# Minibinder replacements against a tail assembly chaperone

The target was a tail assembly chaperone.

Target sequence: MDVKQAAINFEAKKYAFRQAKDGMVLSFLLHPDDLTPEIATAPIGTRFMVAAVEMNDQEEPVVPKARTDGERAMARSIMICREDSYQEWVRLNATQWNLDPDMLPAEEFAAHVIKLVCHISSRSELRNNAAARERLAGHLRTFEDDIA

Starting binder sequence: DRRVLLFLFRVDVPKEFLPPIFRDTDPEDAPYVTFSGGIVTIEIPKGAKIYTAEELAEEDLEFLNDLVLARLLNN

All structures and effects reported here were computed from a model of the interface, and none was measured.

## Step 1: Y32R and R71F

Binder Y32 lay against target G45 and R47, hydrogen bonding to the G45 backbone. Binder R71 hydrogen bonded to target N9 and formed a salt bridge with D34.

Judged against the starting binder, the first working design, the variant's predicted hold was neither firmer nor looser, and it was not kept. R32 retained the packing despite a like charge nearby, while F71 only grazed the target. The lost polar bonds may have been dispensable or offset elsewhere.

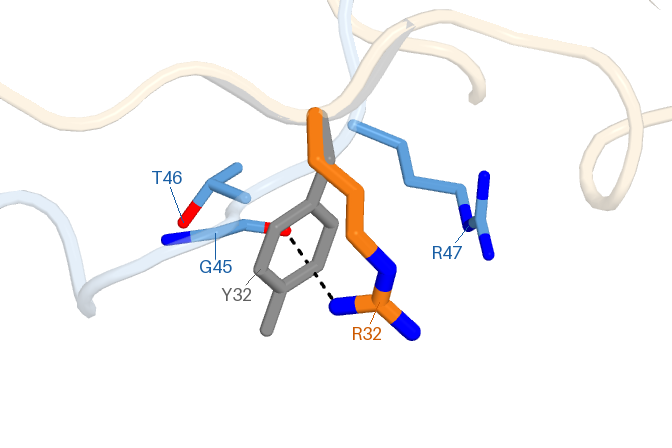
Y32R near target G45, T46 and R47, with the old binder overlaid on the new pose, the old side chain gray, the new one orange and target residues blue. Dashes in these pictures mark polar contacts in a single prediction; the text goes by what most predictions agree on, which may be fewer bonds.

## Step 2: G38N and V40A

Binder G38 made a backbone hydrogen bond with target L30. Binder V40 made one with target F28 and packed against F10 and L30.

Predicted binding was essentially unchanged, so the working design stood. Both backbone bonds survived. N38 reached target L35, while the shorter A40 lost L30.

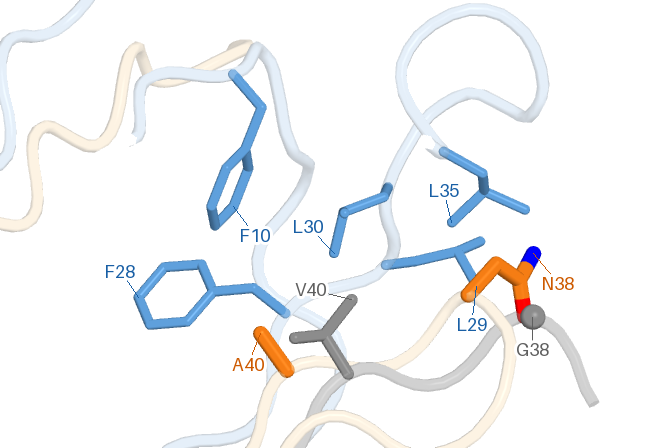
G38N and V40A near target F10, F28, L29, L30 and L35.

## Step 3: V40A

The replacement of binder V40, which touched target F10, F28 and L30, was tested alone.

Introduced into the working design, V40A produced no net change in predicted binding and was not retained. Alanine kept the F10 contact and the backbone bond, suggesting that packing against L30 contributed little in this background.

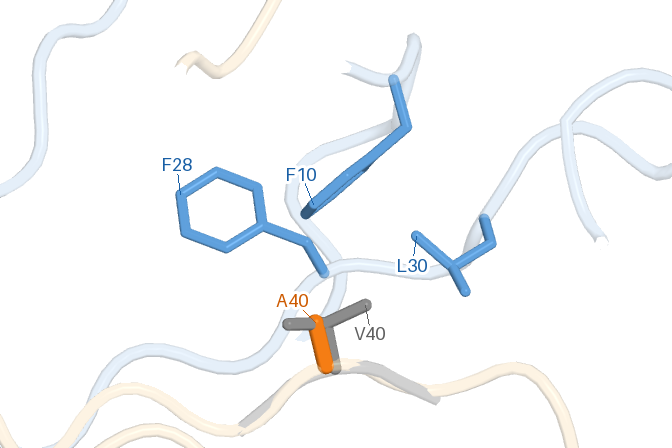
V40A near target F10, F28 and L30.

## Step 4: L61F

Binder L61, in the helix, rested against target P64 and R67.

The variant's modelled hold matched that of the working design, which remained in place. Phenylalanine added target K65, but extra bulk against this largely polar stretch apparently offered little.

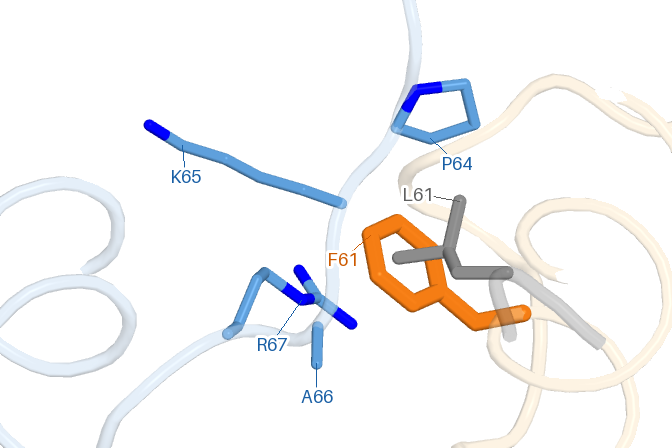
L61F near target P64, K65, A66 and R67.

## Step 5: F9K, E16A, F17A and I44T

Binder F9 packed against target A7 and M49, F17 against M1, V3 and A6, and I44 against M24 and L26. Binder E16 had no stable contact.

Predicted binding weakened relative to the working design, and the set was dropped. K9 lost A7, A17 only brushed target Q5, T44 kept just its backbone bond, and A16 remained free. Stripping three hydrophobic side chains from nonpolar patches probably explained the loss, though their shares were not separated.

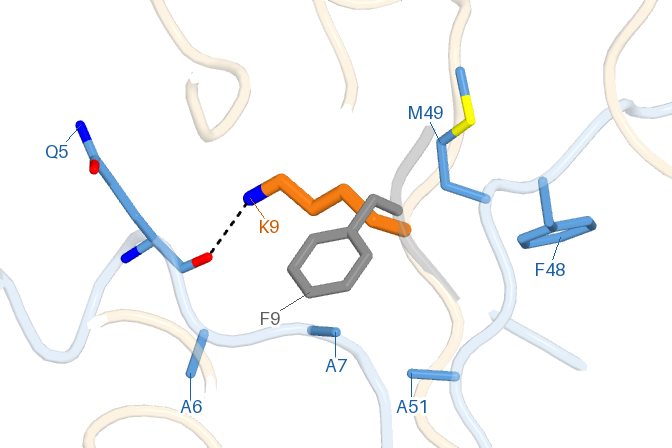
F9K near target Q5, A6, A7, F48, M49 and A51.

## Step 6: P31E, F35L, E55Q and N74S

Binder P31 touched target V50 and bonded to the F48 backbone, while binder F35 contacted target F10, I39 and A42. Binder E55 formed a salt bridge with target R82, and N74 grazed K4.

The set produced no net change in computed binding and was not adopted. E31 kept only the backbone bond, L35 touched only target I39, the salt bridge disappeared, and S74 made no lasting contact. New hydrogen bonds elsewhere, to target R47 and S27, may have compensated.

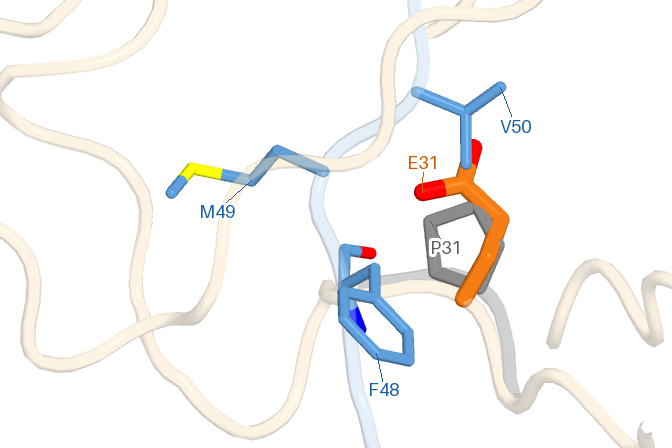
P31E near target F48, M49 and V50.

## Step 7: R2A, F9L, A30G and N74Q

Binder R2 formed a salt bridge with target D57, F9 packed against A7 and M49, A30 bonded to R47 through its backbone, and N74 skimmed K4.

Judged against the working design, the predicted hold was far looser, and the variant was discarded. L9 and Q74 preserved their predecessors' contacts, but the salt bridge and the R47 bond were lost. Glycine may have loosened the binder loop, although the contacts did not fully explain so large a drop.

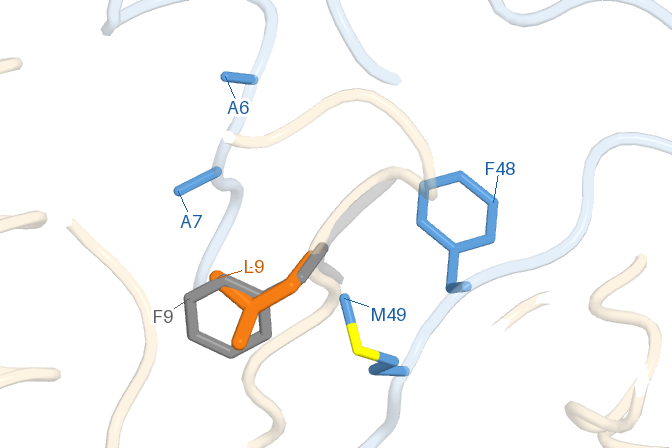
F9L near target A6, A7, F48 and M49, with the old binder overlaid on the new pose.

## Step 8: Y32T and Y51D

Binder Y32 contacted target G45 and R47, and binder Y51 lay against target M79 and R82.

Predicted binding stayed level with the working design, which was retained. T32 kept the packing without the hydrogen bond, and D51 had no stable contact. Neither ring appeared essential at this stage.

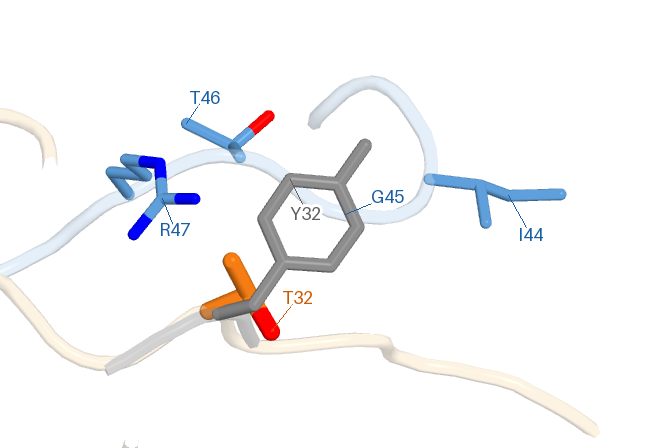
Y32T near target I44, G45, T46 and R47.

## Step 9: F7Y and L56W

Binder F7 packed against target A7 and N9 and bonded to the A51 backbone. The backbone of binder L56 bonded to target R67.

The pair brought no net change in expected binding and was not kept. Y7 exchanged A7 for target V53, and W56 gave up its bond to pack against A51. These trades plausibly cancelled.

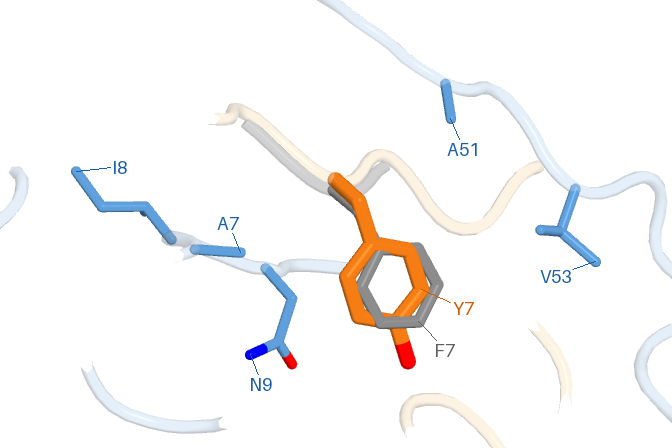
F7Y near target A7, I8, N9, A51 and V53, with the old binder overlaid on the new pose.

## Step 10: L8S, A30G, I44K and L56H

Binder L8 sat against target F10, F48 and V50, and binder I44 against target M24 and L26. The backbones of binder A30 and L56 bonded to target R47 and R67, respectively.

The variant's predicted hold was far looser than the working design's, and it was dropped. It could not be placed reliably on the target, so its contacts were unknown. Polar side chains at the hydrophobic positions 8 and 44 were a plausible cause. A30G had also accompanied the large loss in step 7, but was not isolated in either step.

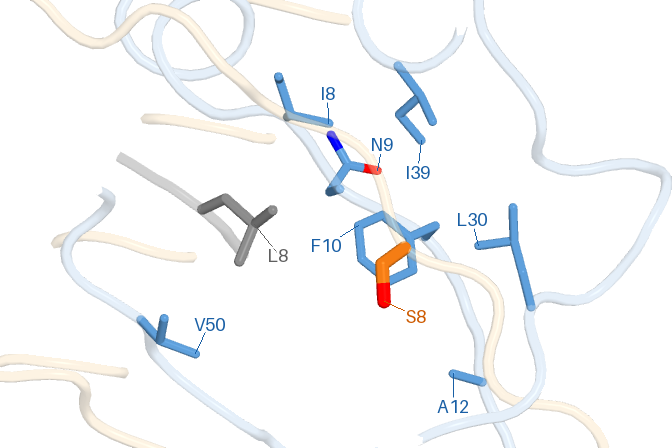
L8S near target I8, N9, F10, A12, L30, I39 and V50, with the variant overlaid on the earlier design's pose.

## Step 11: L5I and N65L

Binder L5, in the first strand, touched target F10 and bonded to the V53 backbone. Binder N65, in the helix, touched target V63.

Predicted binding improved, and the variant became the working design. I5 kept the backbone bond and packed against target M55, while L65 met P61. Isoleucine suits strands, and leucine suits helices and nonpolar partners better than asparagine does, so either could have helped.

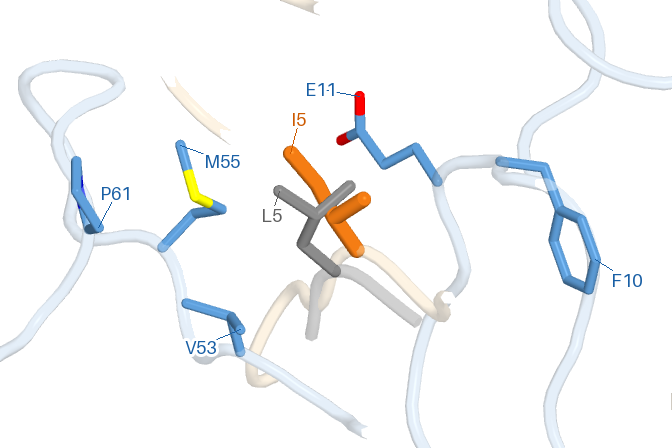
L5I near target F10, E11, V53, M55 and P61.

## Step 12: V40A and I42V

Binder V40 packed against target F10 and L30, and its strand neighbor I42 against target F28 and V50.

Introduced into the working design, the pair produced a loss in predicted binding and was rejected. Both backbone bonds held, but A40 lost its packing and V42 lost V50. Since V40A had been tolerated earlier, I42V, the combined trimming or the new background may have left this hydrophobic surface underfilled.

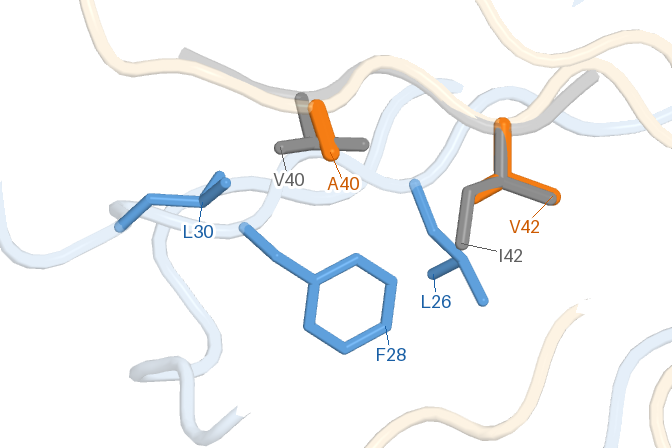
V40A and I42V near target L26, F28 and L30, with the old binder overlaid on the new pose.

## Step 13: G38R

Binder G38, in a loop, met the target only through its backbone bond with L30.

The modelled hold was looser than that of the working design, which stayed. Arginine added packing against target L29 and P32 and further hydrogen bonding to the L30 backbone. These local gains did not explain the outcome, though contacts with target V50, M79 and R82 were lost elsewhere.

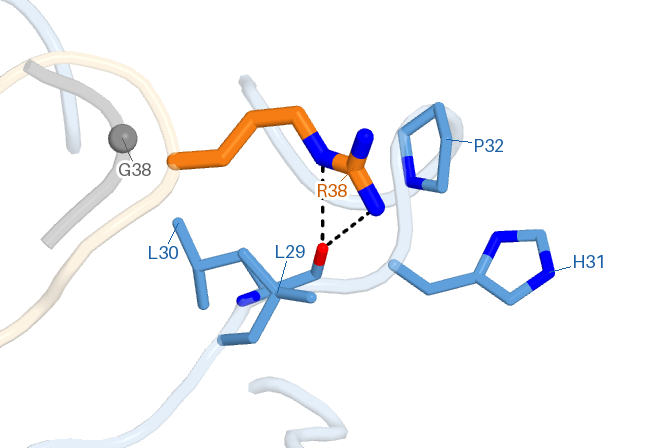
G38R near target L29, L30, H31 and P32.

## Step 14: V4L, Y32R, G38R and A53P

Binder V4 packed against target A12, F28 and V53, Y32 contacted G45 and R47, and G38 bonded to L30. Binder A53 touched target P64 and bonded to R67 through its backbone.

Predicted binding improved relative to the working design, and all four replacements were carried forward. L4 packed against target F28 and E54, and P53 against V53 and V63. The arginines sat as in steps 1 and 13, where neither variant had gained. Fuller packing by leucine or loop stiffening by proline was therefore a plausible but unproven cause.

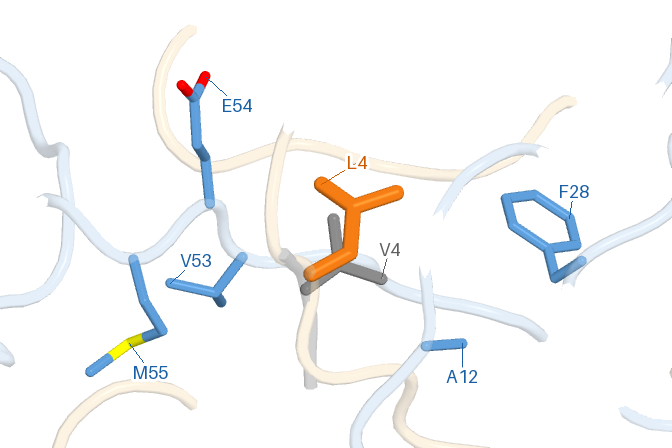
V4L near target A12, F28, V53, E54 and M55.

## Step 15: A30Q, P31Q, R32Y and R71Q

Binder A30, P31 and R32 ran along target G45, R47, F48 and V50. Binder R71 contacted target N9 and F10 and formed a salt bridge with D34.

The set produced a loss in computed binding and was not kept. Q30, Q31 and Y32 preserved most local contacts, but Q71 retained only the N9 hydrogen bond. Since variants lacking P31 or R71 had been tolerated, the cost may have been cumulative or specific to this background.

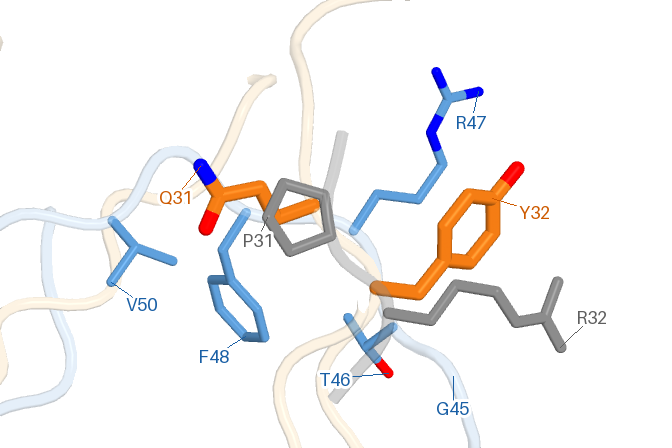
P31Q and R32Y near target G45, T46, R47, F48 and V50.

## Step 16: P27W

Binder P27, in a loop, made only glancing contact with target R47.

Judged against the working design, the variant's predicted hold was firmer, and it became the new working design. Tryptophan packed against target F48 and M49. Its broad ring probably covered nonpolar surface beyond proline's reach, outweighing the contacts that binder V11 lost.

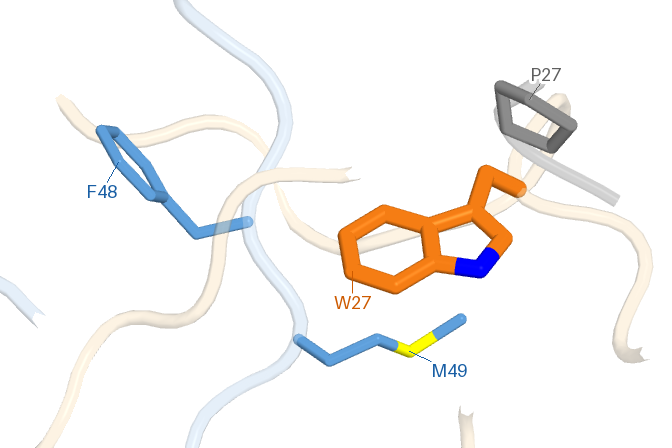
P27W near target F48 and M49, with the old binder overlaid on the new pose.

## Step 17: L69F and L73I

Binder L69 and L73, both helical, had no persistent contact with the target.

Predicted binding weakened, so the working design stood. F69 reached target P61, M79 and R82, while I73 remained free. The ring may have shifted the helix, as binder F63 lost target M1, and isoleucine is also less suited to helices than leucine.

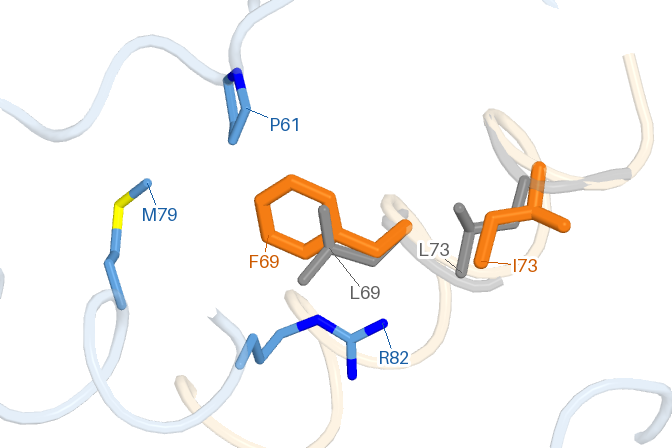
L69F and L73I near target P61, M79 and R82, with the old binder overlaid on the new pose.

## Step 18: L64F

Binder L64, in the helix, packed against target A51 and V53.

Introduced into the working design, L64F reduced predicted binding and was discarded. Phenylalanine retained only A51, and binder I50 lost target F28 and V50. The rigid ring probably fitted this site poorly and disturbed the surrounding packing.

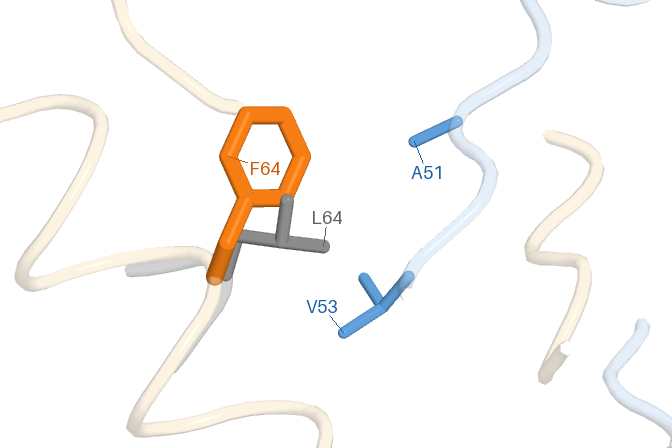
L64F near target A51 and V53.

## Step 19: I5Y, R38F, T41W and E62H

Binder I5 packed against target E11 and M55, while R38 touched L29 and P32 and bonded to L30. Binder T41 grazed target V25 to S27, and E62 grazed R127.

The predicted hold was far looser than that of the working design, which was retained. Y5 added target F10, F38 met P32 and L35, W41 lay against V25 and S27, and H62 had no stable contact. Binder F7 and L8 lost some packing, hinting that the added bulk disturbed the first strand, but the contacts alone did not explain a loss this large.

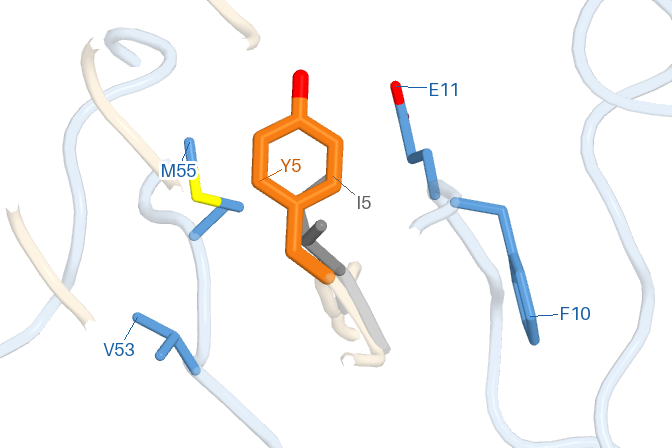
I5Y near target F10, E11, V53 and M55, with the old binder overlaid on the new pose.

## Final design and target preferences

The best design came from step 16 and carried V4L, L5I, P27W, Y32R, G38R, A53P and N65L. Its interface was modelled with confidence, and its predicted binding far exceeded that of the starting binder.

Final binder sequence: DRRLILFLFRVDVPKEFLPPIFRDTDWEDAPRVTFSGRIVTIEIPKGAKIYTPEELAEEDLEFLLDLVLARLLNN

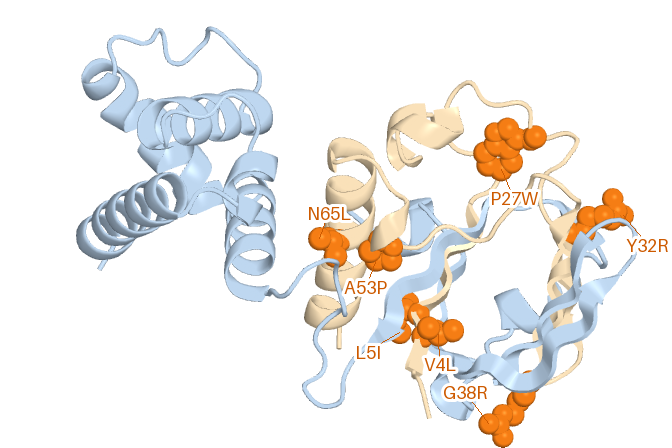
The final complex, with the target pale blue, the binder pale orange and side chains that differ from the start as orange spheres.

The predictions favored a binder that paired its backbone with the target's strands. Binder residues 3 to 9 bonded to target I8 to A12 and M49 to M55, residues 31 and 33 to G45 to F48, and residues 38 to 44 to M24 to L30. Hydrophobic side chains at binder positions 4, 6, 8, 40, 42 and 44 covered target L26, F10, F28, F48 and V50, while F9 met M49. This core was inferred mainly from contacts and combined replacements.

Around it, the predictions favored tryptophan at binder position 27, against target F48 and M49, and leucine over phenylalanine at 64, both tested alone. I5 with L65, and L4 with P53 and the two arginines, were supported only in combination. Positions 32 and 61 tolerated varied side chains.

The predictions argued against polar or multiply shortened side chains in the core and against added rings at positions 64 and, less certainly, 69. Glycine at 30 remained suspect. Extra contacts alone were a poor guide, and aromatic bulk was favored only where it appeared to fill an available nonpolar patch.